# A nanobody against acireductone dioxygenase

The target is a bacterial acireductone dioxygenase, an enzyme of methionine salvage. Its site combines helix, strand and loop residues, with hydrophobic side chains among charged ones.

Target sequence: MASVQIFNDEITTDDLPKIRLFLENQGIAFGTFTSNEVVKKLIVERSPSEEARKVMIEQFPSEIARFSQKSGYRADVVCFYPELSHLEFILNKFGSIHYHFEHEFWYFIDGAARFGFCGKEGTKFEVTVNAGEFLQVPEGIWQWFSLTPEKVMKAIRFFYTDHLVQPRMPVIL

Starting nanobody sequence: QVQLVESGGGLVQAGGSLRLSCAASGSIDLFLLMGWYRQAPGKQRELVAAIHDNGRLNYADSVKGRFTLSRDNAKNTVYLQMNSLKPEDTAVYYCNVLIYARYWGQGTQVTVSS

A model of the two together, with the target as the first chain:
């Protein structure tokens, strides 16, 4: 079940209507989706095969149609688990503050992830999202990624290449 | 739209008491926090006391034991009882409600003379 922590005020909430309303005010779409039985049957402990990943992505025809109208479209299945080779290197890369020139859609299918944001009026917050939930992250919002202690997360991601920016100097949060 | 109406500020001698009120109008059904902040001249705005949507109370260390935050749920009103006031409590006190965005009152001046 999702949660939001607002650091400025030491607030934590797991009330989904409050989470949705807060995130929407920050330009972040959040919600739940109906379980897809094809996707669920393809989830494995580690990484699905390339063929399984393709089948998983194909279960999201609306997102494919929406994103494929613009050049640079990509879709993938992001898989993290504790034994993944180079996991800490990958987490350090995504854990650094960055933003994208284009929006991204994330559908979480296994485990959990944390997305930190620096949003409107200097509001600093973190969203923990779980399997069965989605995020749409807008272009231009400063963000960082991390995992829960279990270090398990699988998600289907729709995005665009060549649109990630990392700061040349540290951003103070 | 949420509107906040503050009252109760003023001038008081050190050691005295004041009671601030903040009445909220409009929909606050999904509030996350209600409370009081203050800003003294030349300083940044700081938390004084807040009540969270789960009933948890939070006080700044500088006011613990002297200030008491309470809420009248039926009136959507929060109160700040300020006892044993000190000159360093002199500030503009702002009511704050956090829902999806922050709403602030107009501010009420509290002046504590030595």

The target contributes helical Pro17, Lys18, Leu21, Phe22 and Asn25, strand residues Ile6, Glu10, Ile11, Thr13 and Thr123, and loop residue Asp9. Numbering is sequential along each chain and follows no antibody scheme. However plausible, all structures and binding effects here are computed, not measured. Each candidate makes substitutions in the parent sequence, the best nanobody so far, and is compared with it.

1. Is R102K predicted to damage binding to the target? It is; binding suffers greatly. Arg102 in CDR3 forms a salt bridge with target Asp9. Lysine keeps the charge on a shorter side chain, but the candidate cannot be placed reliably, so the cause is uncertain.

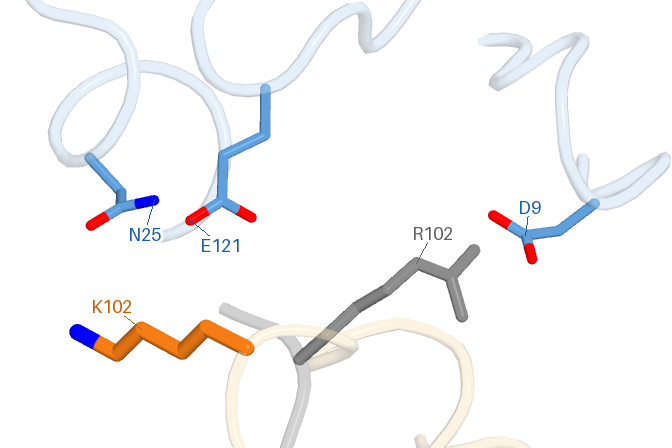
R102K laid onto the parent's pose, with the old side chain gray, the new one orange, and target Asp9, Asn25 and Glu121 blue. Only one of the repeated predictions is pictured each time, with dashes for its possible hydrogen bonds; the description keeps to bonds found in a majority of the models.

2. Can the L30V candidate out-bind the parent sequence? No, it is predicted to fall short. Leu30 in CDR1 rests against target Lys18 and Leu21. The shorter valine may not reach them, though there is no dependable pose to confirm this.

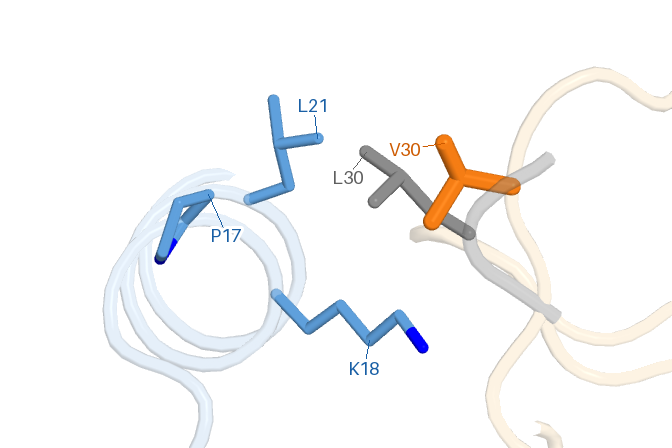
L30V beside target Pro17, Lys18 and Leu21.

3. Does N58K represent an improvement in binding? No; predicted binding is neither better nor worse. Asn58 in CDR2 only grazes target Glu10, whereas lysine forms a salt bridge with it. The cost of stripping water from both charges may cancel the gain, and the substitution is not kept.

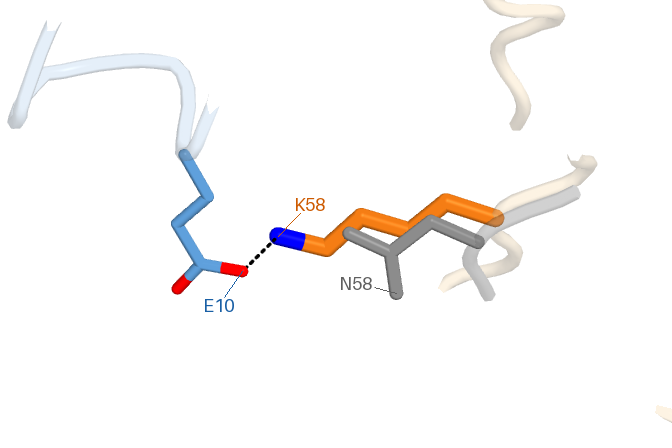
N58K beside target Glu10.

4. Does L30E+L33P+L98N damage binding? It does; predicted binding suffers badly. In the parent, Leu30 meets target Lys18 and Leu21, Leu33 in CDR1 meets target Ile11, and Leu98 in CDR3 skims target Ile6, Asp9 and Ile11. No trustworthy pose emerges. Lost hydrophobic surface or a loop distorted by proline could be responsible.

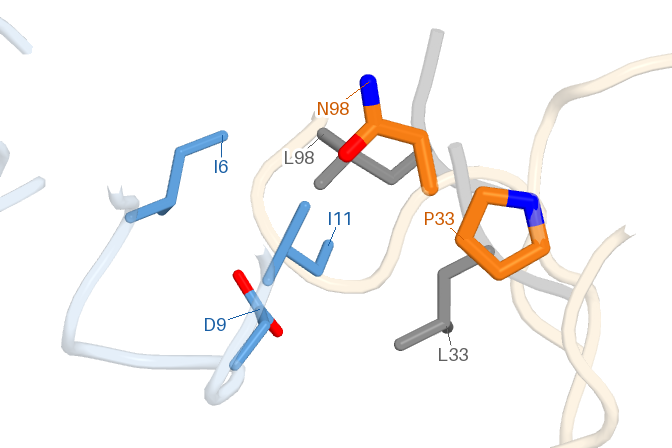
L98N and L33P laid onto the parent's pose, near target Ile6, Asp9 and Ile11.

5. Can the F31W candidate out-bind the parent sequence? Yes, it is predicted to, and it becomes the parent. Either residue at this CDR1 position hydrogen-bonds to target Lys18 through its own backbone, so the contacts do not explain the gain.

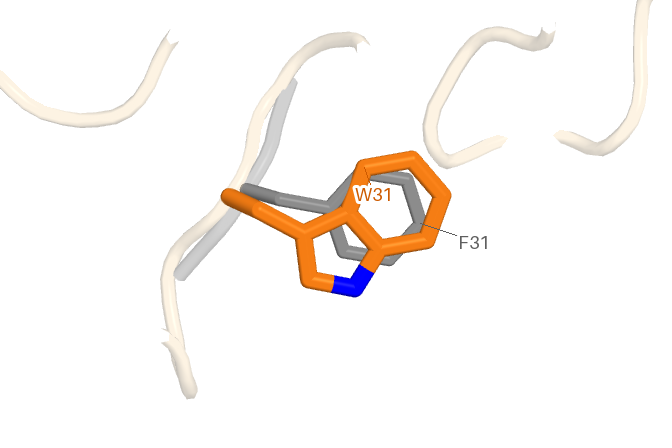
F31W, with no target residue close enough to draw.

6. Does H52Y+L98Y represent an improvement in binding? Yes, a large predicted improvement, and both substitutions are carried forward. His52 in CDR2 and Leu98 hardly reach the target. Tyr52 now hydrogen-bonds to the backbone of target Asp9 and lies against Glu10 and Ile11, while Tyr98 covers target Ile6, Asp9, Ile11 and Phe22. The larger side chains probably fill empty space, outweighing a lost hydrogen bond from the backbone of nanobody Tyr100 to target Asn25. Neither can be credited alone.

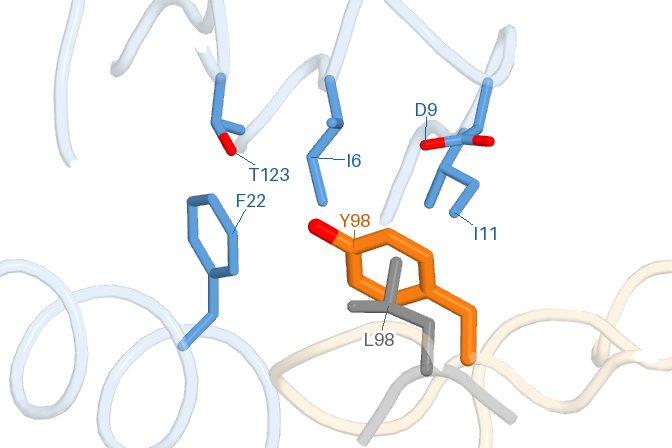
L98Y among target Ile6, Asp9, Ile11, Phe22 and Thr123.

7. Is Y52F+Y98L expected to damage binding? It is; binding suffers greatly. Without the hydroxyl, Phe52 loses the bond to target Asp9 and packs only against Ile11, while Leu98 again makes scant contact. Nanobody Leu33 gains contact with target Asp9, and Tyr100 recovers its bond to target Asn25, but these apparently cannot compensate.

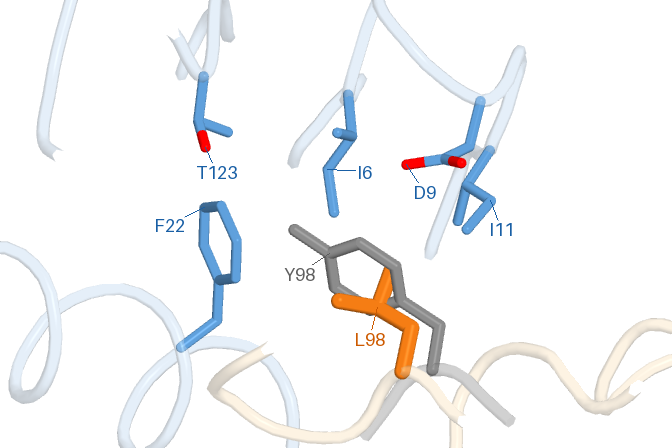
Y98L among target Ile6, Asp9, Ile11, Phe22 and Thr123.

8. Can Y52R+Y100F out-bind the parent sequence? No, it falls far short in the prediction. Arg52 hydrogen-bonds to the backbone of target Asp9 and Glu10 but lacks tyrosine's packing, and nanobody Tyr98 loses contact with target Ile6. Phe100 in CDR3 still meets target Leu21 and Asn25. Lost packing may outweigh a new salt bridge from nanobody Arg56 to target Glu10, though neither substitution is tested alone.

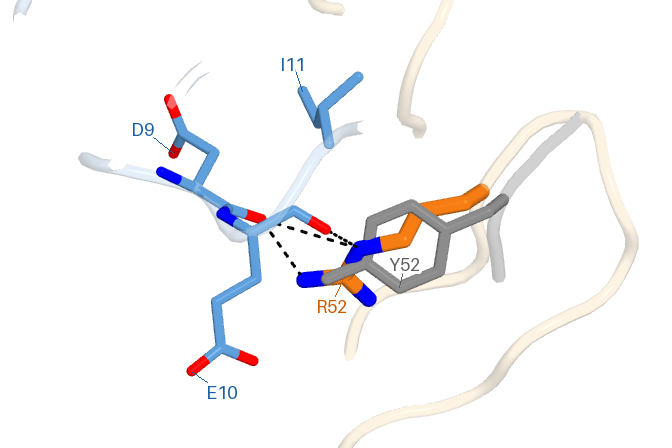
Y52R beside target Asp9, Glu10 and Ile11.

9. Does R102K improve binding in the current parent sequence? Yes, an improvement is predicted, and it is kept. Both residues form a salt bridge with target Asp9, which leaves the gain unexplained. The same substitution does badly in candidate 1, without Trp31, Tyr52 and Tyr98, so its effect seems to depend on the rest of the nanobody.

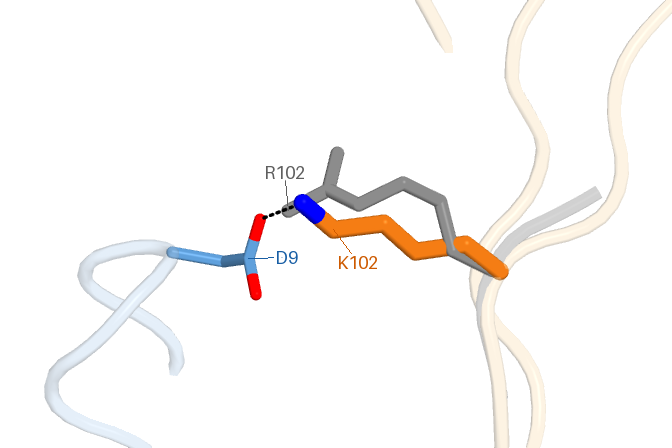
R102K beside target Asp9.

10. Does D53S+R56Y damage binding? It does; modelled binding suffers severely. In CDR2, Ser53 offers target Lys18 only a hydrogen bond where Asp53 makes a salt bridge. Tyr56 makes no lasting contact, whereas Arg56 bonds to the backbone of target Glu10. Either polar loss could matter.

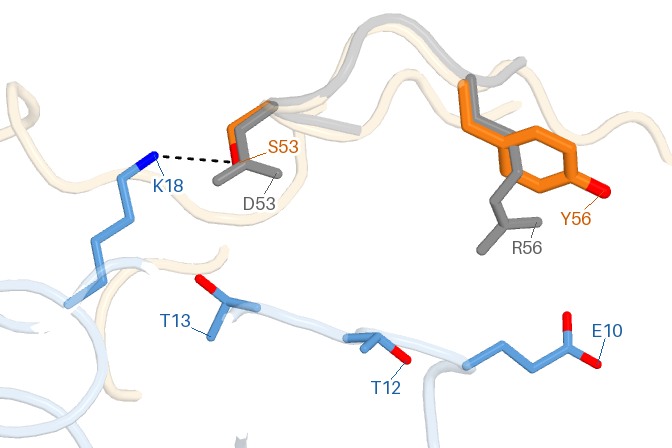
D53S and R56Y near target Glu10, Thr12, Thr13 and Lys18.

11. Can the D29E candidate out-bind the parent sequence? No, the prediction is a tie, and the parent stays. Asp29 in CDR1 just brushes target Lys18, and glutamate finds no steady partner, suggesting a peripheral position. A hydrogen bond from framework Tyr37 to target Asp9, also seen in the starting design, appears without net benefit.

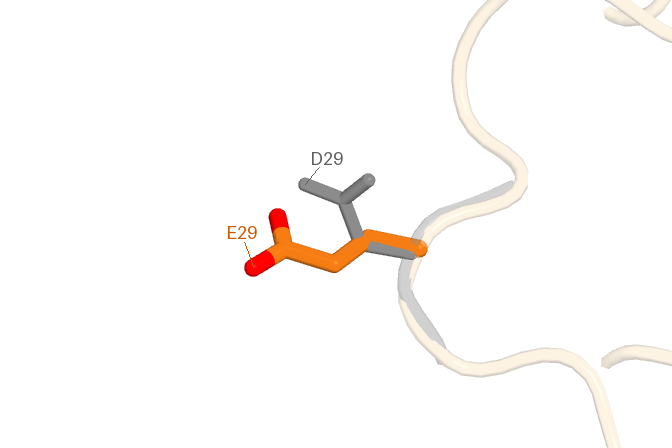
D29E, with no target residue close enough to draw.

12. Does W31Y represent an improvement in binding? No, a large predicted regression. Tyr31 keeps the backbone bond to target Lys18, and nanobody Asp29 and Asp53 even gain hydrogen bonds to target Lys18 and Thr13, respectively. The contacts do not account for the loss; tryptophan may support the loop's shape better than the smaller rings do.

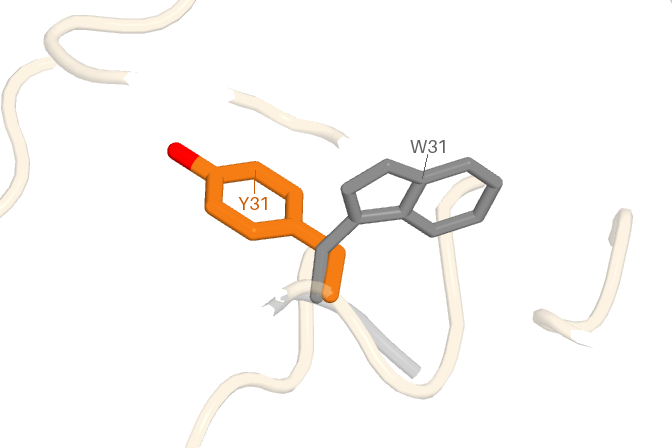
W31Y, with no target residue near enough to show.

13. Is W31F+Y98L predicted to damage binding? It is; binding suffers heavily, and no reliable pose is found. In the parent, Trp31 bonds to target Lys18, and Tyr98 covers target Ile6, Asp9, Ile11 and Phe22. Restoring the smaller starting residues plausibly undoes gains from candidates 5 and 6.

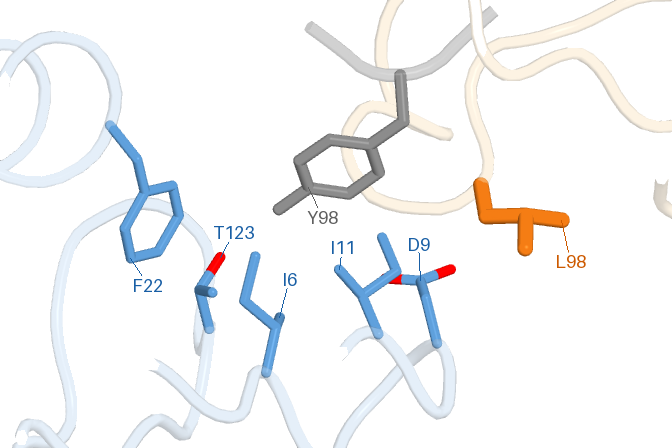
Y98L laid onto the parent's pose, among target Ile6, Asp9, Ile11, Phe22 and Thr123.

14. Can L30I+L32E+D53S out-bind the parent sequence? No, it is computed to fall far short. In the parent, Leu30 touches target Pro17, Lys18 and Leu21, Leu32 in CDR1 touches target Ile11, Thr13 and Lys18, and Asp53 pairs with that lysine's charge. The candidate's pose is uncertain, but putting a carboxylate into hydrophobic packing while removing a salt bridge is probably costly.

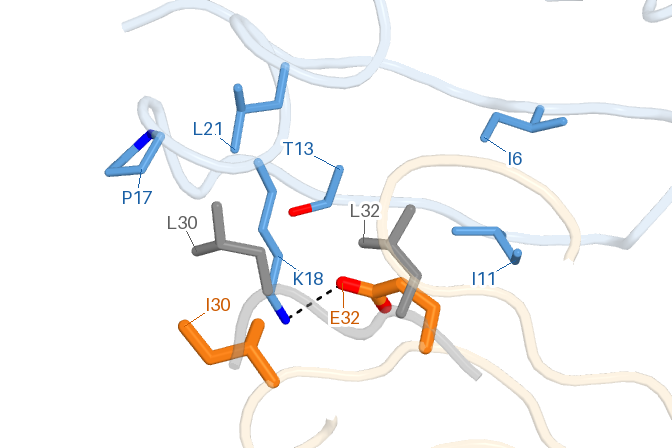
L32E and L30I near target Ile6, Ile11, Thr13, Pro17, Lys18 and Leu21.

15. Does L33V+Y98F improve binding? No, a large regression is predicted. Val33 scarcely reaches target Ile11, and Phe98 keeps target Ile6 and Phe22 but loses Asp9 and Ile11. The nanobody shifts, and its Asn58 loses a hydrogen bond that the parent makes to target Glu10. Trimming both side chains may loosen the fit around target Ile11.

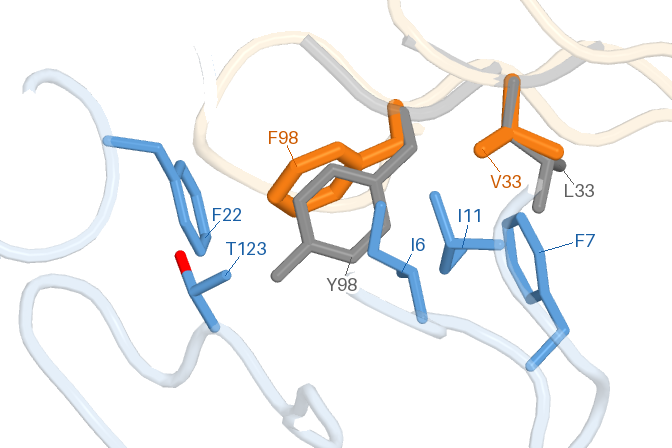
Y98F and L33V, with the parent laid onto the new pose, near target Ile6, Phe7, Ile11, Phe22 and Thr123.

16. Does L33M+N58K+A101K damage binding? It doesn't; predicted binding improves, and all three are kept. Met33 preserves packing against target Ile11. Lys58 lies along target Glu10 and replaces the hydrogen bond with a salt bridge. In CDR3, Ala101 grazes target Asn25, while Lys101 has no stable contact. Framework Tyr37 regains its bond to target Asp9. Added positive charge may suit this acidic stretch, but N58K alone ties in candidate 3, and the credit cannot be divided.

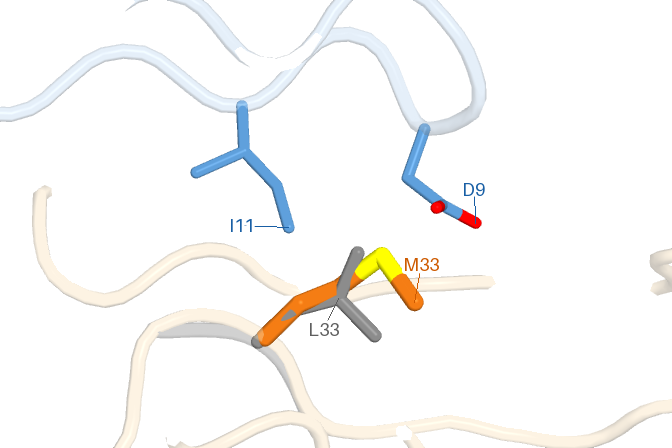
L33M beside target Asp9 and Ile11.

17. Can the Y98T candidate out-bind the parent sequence? No, its predicted binding falls short. Threonine retains target Ile11 but seems too small to span Ile6, Asp9 and Phe22 as well. Nanobody Tyr37 also loses its bond to target Asp9.

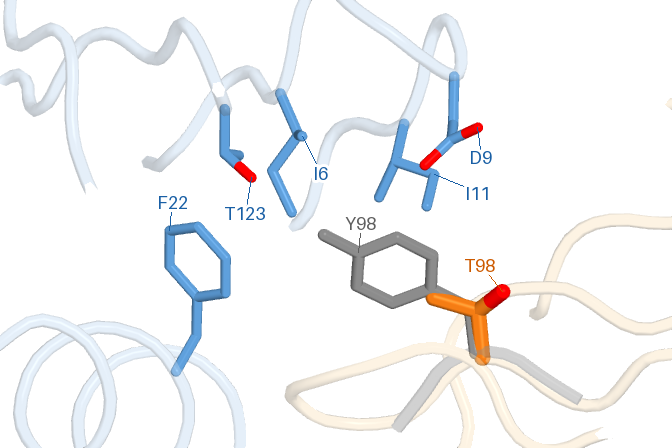
Y98T among target Ile6, Asp9, Ile11, Phe22 and Thr123.

The best design is candidate 16, which carries F31W+L33M+H52Y+N58K+L98Y+A101K+R102K. It is predicted to bind far better than the starting nanobody, through a confidently modelled interface.

Final sequence: QVQLVESGGGLVQAGGSLRLSCAASGSIDLWLMMGWYRQAPGKQRELVAAIYDNGRLKYADSVKGRFTLSRDNAKNTVYLQMNSLKPEDTAVYYCNVYIYKKYWGQGTQVTVSS

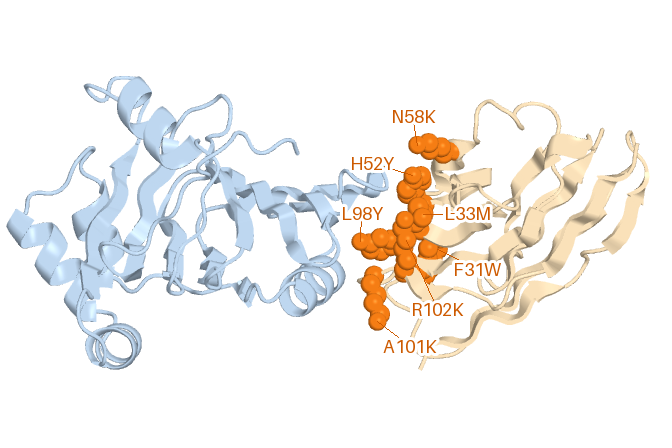
The final complex, with the target pale blue, the nanobody pale orange and side chains that differ from the start as orange spheres.

The predictions favor broad hydrophobic coverage of this target. Nanobody Tyr98 spans target Ile6, Ile11 and Phe22, while Tyr52 combines ring packing with a bond to the backbone of target Asp9. Nanobody Leu32 and Met33 also meet target Ile11, and Leu30 and Tyr100 cover the helical surface around target Leu21. Nanobody position 31 does best with tryptophan, for reasons its contacts do not reveal.

Around this packing, the predictions favor complementary polar groups: Asp53 for target Lys18, Lys102 and Tyr37 for target Asp9, and Arg56 and Lys58 for target Glu10. They argue against smaller side chains at nanobody positions 30, 31 and 98. On the weaker evidence of combined substitutions, they also discourage replacing Tyr52, Asp53 or Arg56, and putting acidic residues or proline at the packing positions of CDR1.